# Reading a nanobody interface with SycN, substitution by substitution

A leucine on a helix of SycN, a type III secretion chaperone from Pseudomonas, lay among aromatic side chains of the starting nanobody. Beside that helix, the target's strands offered the binder's CDR3 loop a hydrophobic patch with charged edges.

Target sequence: MRRAGGMSMDFCTAAVARFCRDLGVAPAHPQEPLLRLELPDADVLQLERLAGQLTLWLEFSVHGAMFERAMQCALRQVYEHQACGCLLRCGLLADDRLVLLAGLDEQGVTEQALHRAYRLLTRVRTEVLAA

Starting nanobody: QVQLVESGGGLVQPGGSLRLSCAASGRSFGSFSSYFMAWFRQAPGQGLEAVATISGSGRYAYYADSVKGRFTISRDNSKNTLYLQMNSLRAEDTAVYYCAAMKSDSRFQTYWGQGTLVTVSS

Structure prediction before any mutation:
């Protein structure tokens, strides 16, 4: 059993495809440099391959009354994760939406690494929404 | 590449005042007004505490209850500088103070300064 998918199914694309399947979403073209996945509760997960990195973007809504606390918590989470070598970032997409980002070197992308990054993003999202 | 550099920390007696500055620089910096800015602090052995935040325009500010009425956050977007005026300082304000920025309209970059030490002691 020799070839799994010819030249268009590199390790990163294959890992992304399996990861998305495990989430219950199956993009038609997992090799594309930007994938946008609709999740429950109007959350959006994007996976971007750019300049030797794969970045997961988790975008979610924050109730307006809690927005300042949520932003403070997100910034704190980014600070606290700097020392572990993960590329956690946060941003403001709109007045009621935050984005959390986790970066991976493409050469280190595995299905397991994608799940670890996703779990980090969802855990941080939970803490941000509970702030 | 953006750099945030805090200054103005030092030793001060209780009841005194200090003004911290955070200068932002970098050739791809863009508009300073596109950044949500914050001061955080960390006392020895304690977790990181949000002290104050300010919107990009400078119109909206938020303060932790522990500093409300004593500290004032401000920004000068023409000088790419964030400020924290600290009045009526107390021993519990002793900490390393960090400047943080979150860009809201690009690749969602987050930046942190290296910190400046404030010591409030008799």
């Amino acid at each position: 059993m020799r070839r799994a998918g010819g030249m268009s199914m590199d390790f990163c694309t294959a890992a992304v495809a399996r990861f998305c399947r495990d989430l219950g979403v199956a993009p038609a073209h997992p090799q594309e440099p930007l994938l946008r996945l609709e999740l429950p509760d109007a959350d959006v997960l994007q996976l971007e391959r750019l300049a030797g990195q794969l970045t997961l973007w988790l975008e979610f809504s924050v109730h307006g009354a809690m927005f300042e606390r949520a932003m403070q918590c997100a910034l704190r989470q980014v600070y606290e994760h700097q020392a572990c070598g993960c590329l956690l970032r946060c941003g403001l997409l709109a007045d009621d939406r935050l984005v959390l980002l986790a970066g991976l070197d493409e050469q280190g992308v595995t299905e397991q690494a994608l799940h670890r990054a996703y779990r980090l993003l969802t855990r941080v999202r939970t803490e941000v929404l509970a702030a | 590449q953006v750099q945030l550099v805090e200054s103005g920390g030092g030793l001060v007696q209780p009841g005194g005042s200090l003004r911290l500055s955070c200068a932002a620089s970098g050739r791809s910096f863009g508009s300073f007004s596109s950044y949500f800015m914050a001061w955080f602090r960390q006392a020895p052995g304690q977790g990181l505490e949000a002290v104050a935040t300010i919107s990009g325009s400078g119109r909206y500010a938020y303060y932790a209850d522990s500093v409300k009425g004593r500290f004032t956050i401000s920004r000068d977007n023409s000088k790419n500088t964030l400020y924290l005026q600290m009045n009526s300082l107390r021993a519990e304000d002793t900490a390393v103070y960090y400047c943080a920025a979150m860009k809201s309209d690009s690749r969602f970059q987050t930046y942190w300064g290296q910190g400046t030490l404030v010591t409030v002691s008799s």

Binding was never measured; all structures and outcomes here were computed. Numbering runs sequentially along each chain rather than following an antibody scheme. Each step modified the template, meaning the best design up to that point, and was compared with it.

## Step 1: M102L

Binder Met102, in CDR3, rested against target Met71, Cys90 and Gly91. Leucine was predicted to be harmful and was dropped. The variant could not be placed reliably, so a poorer fit of the branched side chain was only a guess.

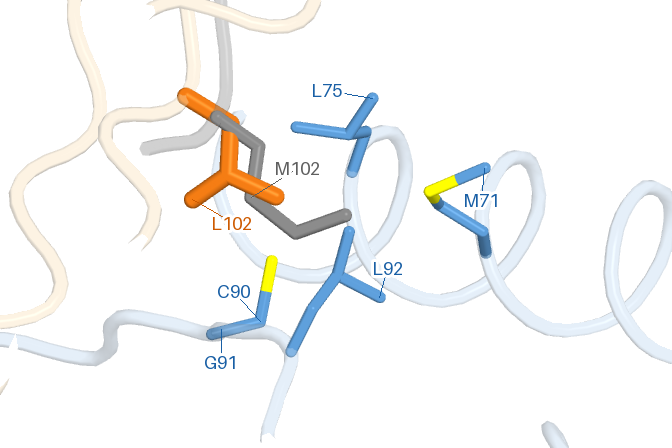
M102L is shown with target Met71, Leu75, Cys90 and Leu92, the old side chain gray, the new one orange and the target blue. Only one of the repeated predictions is pictured each time, with dashes for its possible hydrogen bonds; some don't hold up in repeat predictions, and the text doesn't count them.

## Step 2: T53Y+F108S

In CDR2, Thr53 hydrogen-bonded to target Glu68 and touched Gln72; in CDR3, Phe108 covered target Trp57, Gly91, Leu92, Leu93, Val99 and Leu101. The pair was inferior by the score and was discarded. No dependable binding geometry emerged. Serine may have been too polar for the patch, or tyrosine too bulky beside the helix.

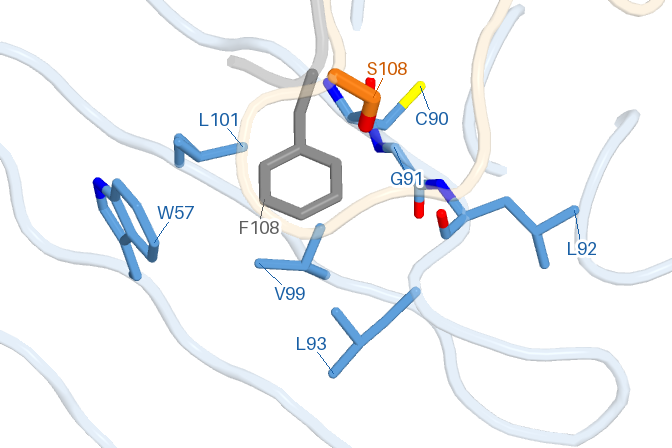
F108S is overlaid on the earlier pose, near target Trp57, Leu93, Val99 and Leu101.

## Step 3: Y35L

Tyr35, in CDR1, had no consistent contact with the target. Leucine was predicted to be beneficial and entered the template. It made no lasting contact either, although binder Met102 now reached target Leu75. Any benefit was probably indirect, perhaps through loop packing.

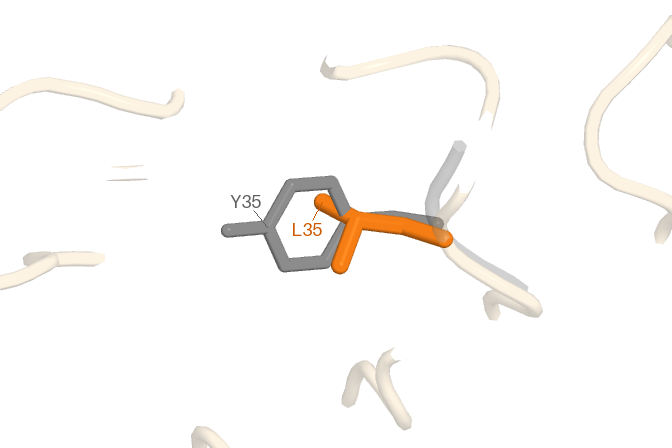
Y35L is shown with no target residue close enough to draw.

## Step 4: T110S

CDR3's Thr110 touched target Val78 and hydrogen-bonded to the target backbone at Cys90. The serine variant was predicted to bind more tightly and became the template. Ser110 kept that bond, packed against Cys90 and added a backbone-to-backbone hydrogen bond with it, while binder Phe108 picked up contact with target Leu92. Removing threonine's methyl group may have let the loop settle closer to the strand.

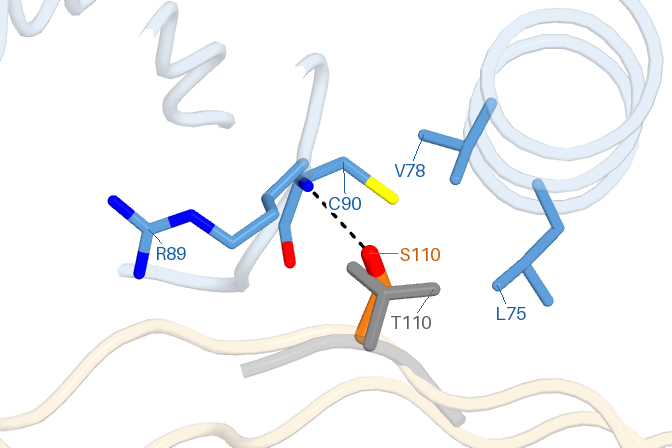
T110S appears beside target Val78, Arg89 and Cys90.

## Step 5: F36R+Y62L

Phe36 in CDR1 lay on target Met71 and Leu75, and Tyr62 in CDR2 on target Gln72. Together the substitutions were predicted to be strongly deleterious, and neither was kept.

Binder Arg36 formed a salt bridge with target Glu68 and touched Phe67, Met71 and Leu92, but left Leu75; binder Leu62 also met that glutamate. CDR3 lost contacts with target Gly91 and Arg89. A charge amid hydrophobic residues plausibly cost more than the salt bridge repaid, though the substitutions were not separated.

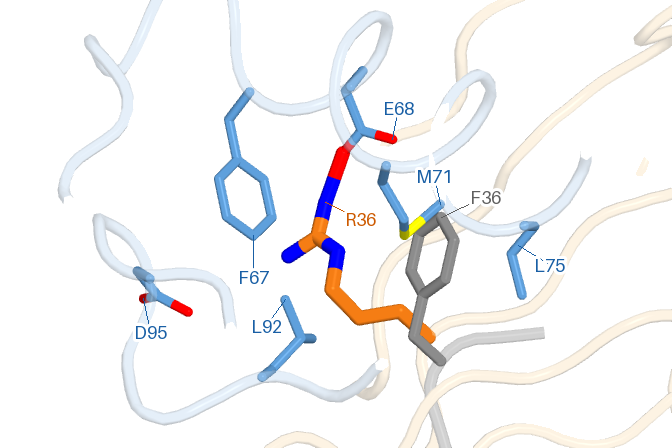
F36R is drawn among target Phe67, Glu68, Met71, Leu75 and Leu92.

## Step 6: F36Y+S104R

Binder Phe36 still contacted target Met71 and Leu75, while CDR3's Ser104 touched target Leu92. This combination was superior by the score and was carried forward.

Both positions kept their packing and gained a polar partner: Tyr36 hydrogen-bonded to target Glu68, and Arg104 formed a salt bridge with target Asp95. Reaching the acidic rim without surrendering hydrophobic contact may have helped, but this step could not apportion the credit.

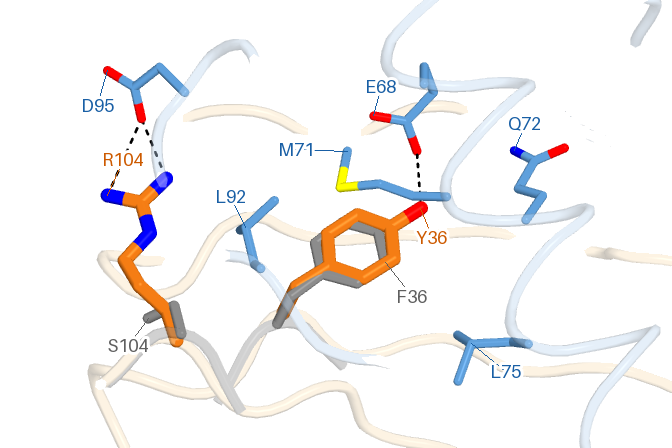
F36Y+S104R is shown with target Glu68, Met71, Leu75, Leu92 and Asp95.

## Step 7: Q109N

Gln109 in CDR3 only grazed target Arg89 and Cys90. The shorter asparagine was predicted to be helpful and was retained. It brushed the same residues plus Gly91, and framework Leu48 regained a backbone hydrogen bond to target Arg76. The local contacts did not explain the gain.

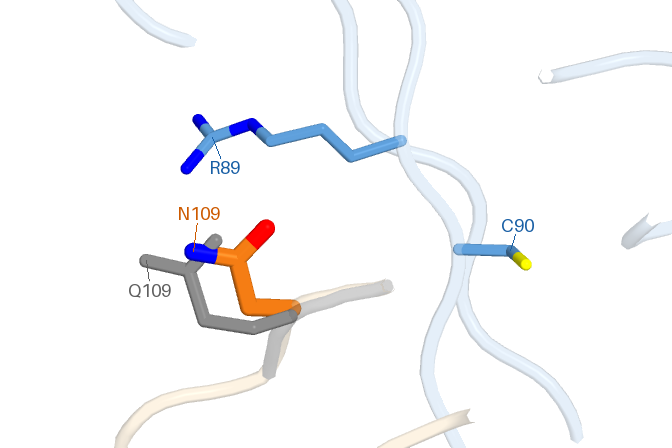
Q109N appears next to target Arg89 and Cys90.

## Step 8: A100K

At the base of CDR3, Ala100 sat against target Leu75. Lysine was far inferior by the score and was rejected. The complex had no trustworthy pose. Most likely a long, charged side chain could not be accommodated where a methyl group had met a hydrophobic helix face.

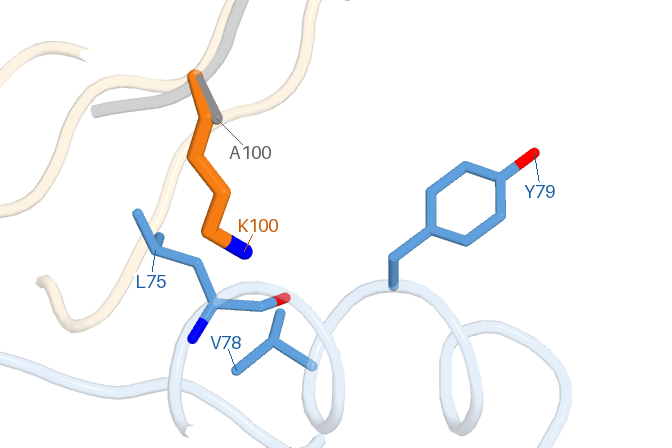
A100K is overlaid on the earlier pose, with target Leu75, Val78 and Tyr79.

## Step 9: D105G+S106P

Within CDR3, Asp105 skimmed target Leu92 and Ser106 had no stable target partner. The double substitution was predicted to be beneficial and joined the template.

Contact remained faint, Gly105 with target Leu92 and Pro106 with target Trp57. Glycine permits unusual backbone angles and proline restricts them, so the pair may have favored a suitable turn. Their separate contributions were unknown.

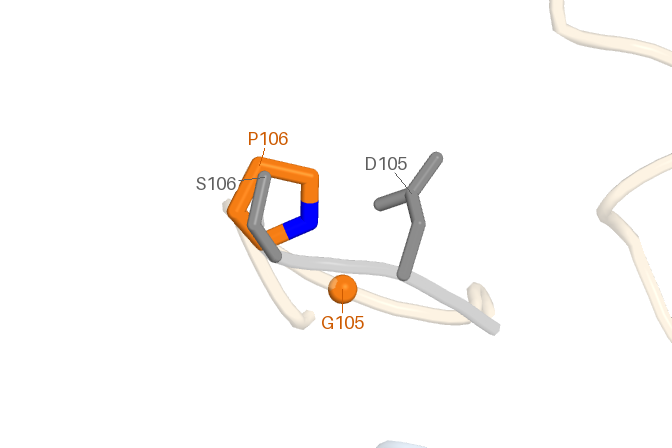
D105G+S106P is shown with no target residue within drawing range.

## Step 10: Y36F+M102L

Binder Tyr36 hydrogen-bonded to target Glu68 and lay on Met71 and Leu75; binder Met102 spanned target Met71, Leu75, Cys90, Gly91 and Leu92. The variant was predicted to bind more weakly, so the template stood.

Phe36 kept the packing without the hydrogen bond, and Leu102 no longer reached target Leu92. Either loss could have mattered, although step 1 cast suspicion on the leucine substitution.

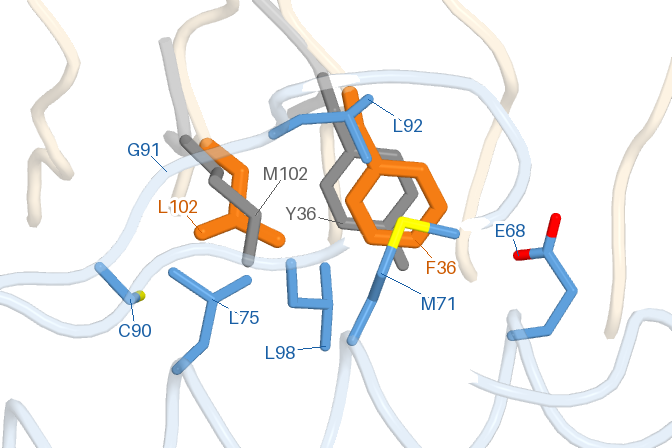
Y36F+M102L is drawn with target Glu68, Met71, Leu75, Cys90 and Leu92.

## Step 11: Y36I+R104L

Binder Tyr36 engaged target Glu68, Met71 and Leu75, and binder Arg104 engaged target Leu92 and Asp95. Replacing both was predicted to be harmful, and the pair was set aside.

Ile36 touched only target Met71, while Leu104 kept target Leu92 but lost the salt bridge. Binder Thr53 traded packing for a hydrogen bond at target Gln72. The missing ring, the missing charge or both may have been responsible.

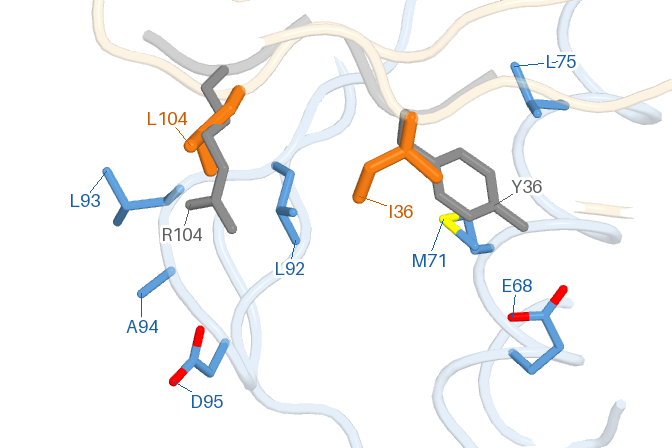
Y36I+R104L appears with target Glu68, Met71, Leu75, Leu92 and Asp95.

## Step 12: F108V

Binder Phe108 lay over target Gly91, Leu92, Leu93, Val99 and Leu101. Valine was predicted to be neutral, and the template kept phenylalanine. Val108 reached all those target residues and Trp57 too, suggesting that hydrophobic character mattered more here than an aromatic ring.

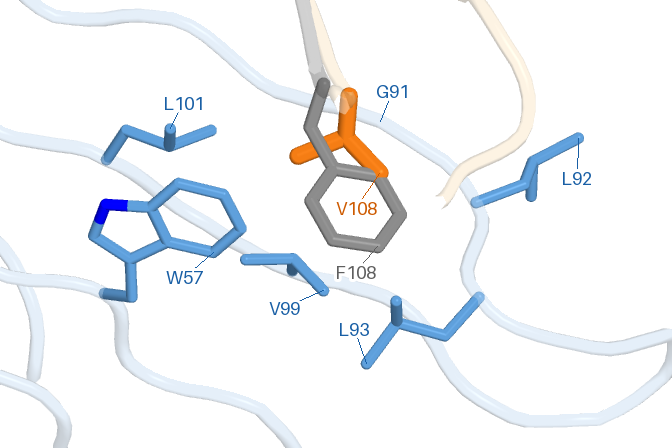
F108V is shown against target Trp57, Leu92, Leu93, Val99 and Leu101.

## Step 13: K103Q

CDR3's Lys103 shared a backbone-to-backbone hydrogen bond with target Leu92. Glutamine was about level by the score and was not adopted. The bond persisted, presumably because it required neither side chain.

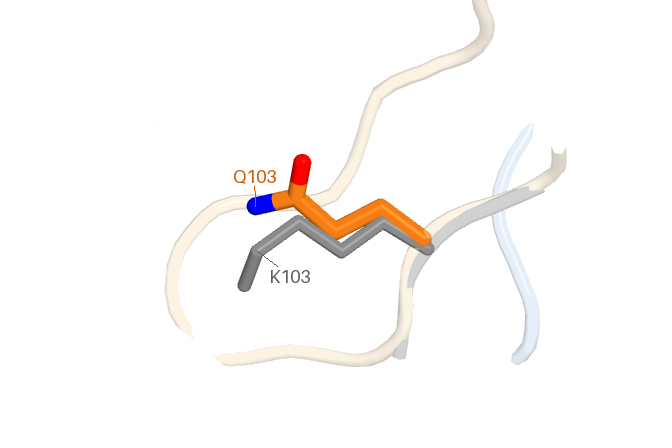
K103Q is shown without target residues, none being near enough to draw.

## Step 14: R107Y

Arg107 in CDR3 formed a salt bridge with target Glu48. Tyrosine was predicted to be harmless but did not displace it. Tyr107 held no persistent target contact, so the bridge seemed to contribute little, as is common when water competes for charged groups.

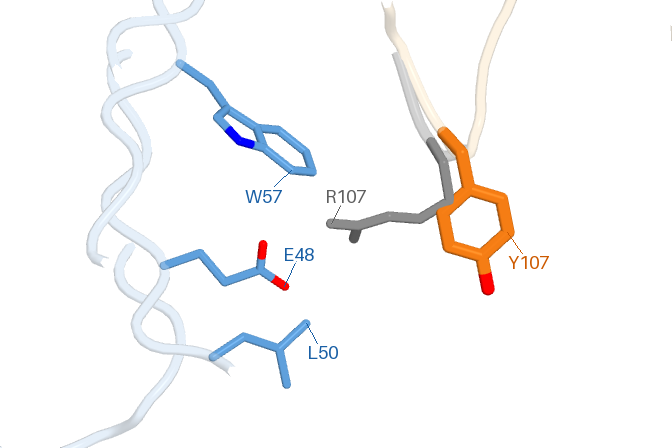
R107Y appears near target Glu48, Leu50 and Trp57.

## Step 15: Y36F

This substitution removed just the hydroxyl of binder Tyr36, which hydrogen-bonded to target Glu68. It was predicted to be neutral, and tyrosine stayed.

Phe36 still contacted target Glu68, Met71 and Leu75, so the ring appeared to matter more than the bond. By inference, M102L probably caused the decline in step 10, and S104R the gain in step 6.

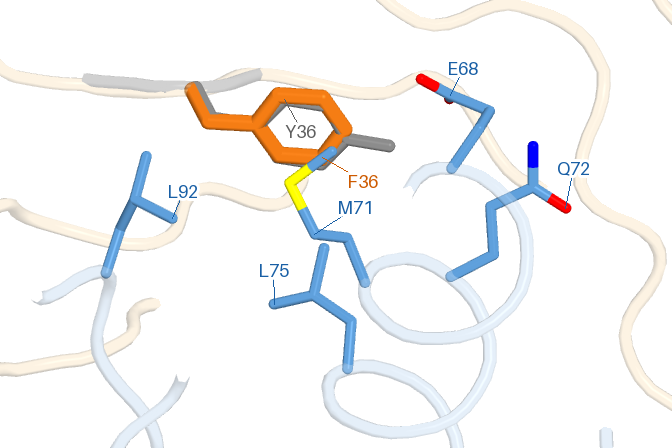
Y36F is drawn beside target Glu68, Met71 and Leu75.

## Step 16: Y62N

Binder Tyr62 by now leaned on target Glu68. With asparagine, predicted binding was essentially unchanged, and the template remained. Asn62 touched and hydrogen-bonded to that glutamate, and binder Thr53 also packed against it, possibly offsetting the lost ring.

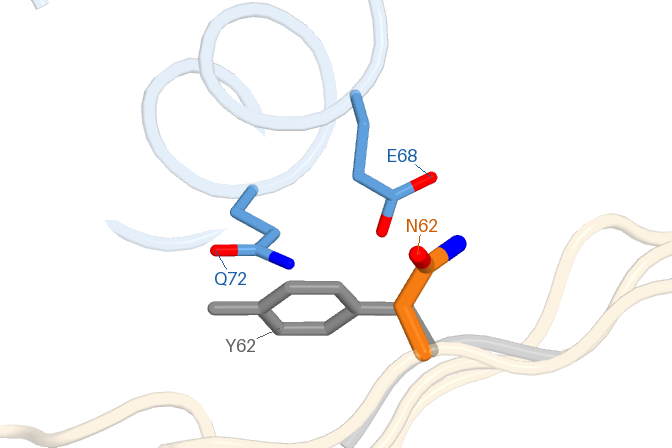
Y62N is shown with target Glu68 and Gln72.

## Step 17: Y62S

Binder Tyr62, resting on target Glu68, was exchanged for serine. The change was predicted to be harmless and was not carried forward. Ser62 hydrogen-bonded to the glutamate, and binder Thr53 again packed against it. A small polar residue apparently served as well as tyrosine.

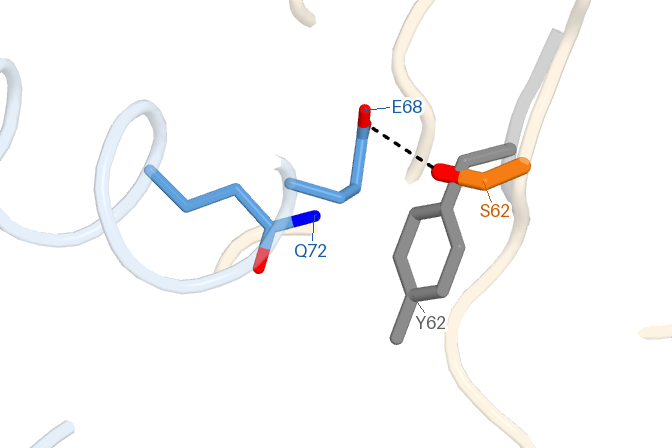
Y62S appears alongside target Glu68 and Gln72.

## The resulting design

The best design was the template from step 9, carrying Y35L+F36Y+S104R+D105G+S106P+Q109N+T110S. It was far superior to the start by the score, and its interface was predicted with confidence.

Final sequence: QVQLVESGGGLVQPGGSLRLSCAASGRSFGSFSSLYMAWFRQAPGQGLEAVATISGSGRYAYYADSVKGRFTISRDNSKNTLYLQMNSLRAEDTAVYYCAAMKRGPRFNSYWGQGTLVTVSS

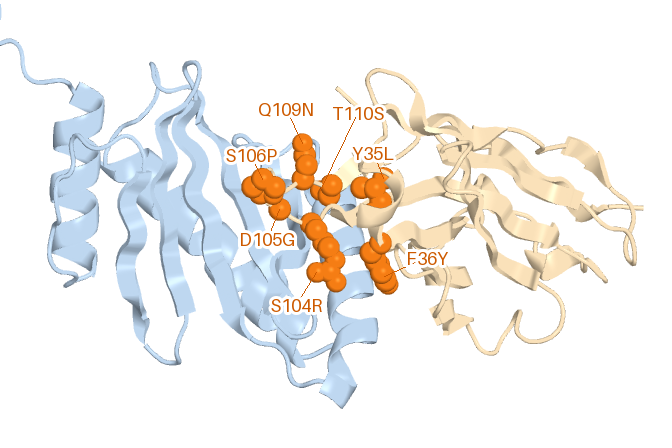
The final complex is shown with the target pale blue, the binder pale orange and side chains that differ from the start as orange spheres.

## What SycN wanted from a binder

On the target helix, the predictions favored hydrophobic cover for Met71, Leu75 and Tyr79. The binder supplied an aromatic ring at 36, a small alanine at 100 and methionine rather than leucine at 102. Its framework residues Phe40, Leu48, Tyr98 and Trp112 also contacted this helix but were never varied.

Along the target strands, they favored backbone pairing from binder positions 103 and 110, with serine preferred to threonine at 110, a hydrophobic residue at 108 and probably arginine at 104, facing target Asp95. Binder Leu35, Asn109 and the Gly105–Pro106 pair were favored despite little direct contact, while positions 62, 103 and 107 tolerated the single substitutions tried.

The predictions argued against lysine at binder position 100 and, less certainly because these came in pairs, against arginine or isoleucine at 36, tyrosine at 53 and serine at 108. Overall, they favored preserving hydrophobic packing and backbone pairing over trading them for a charged contact.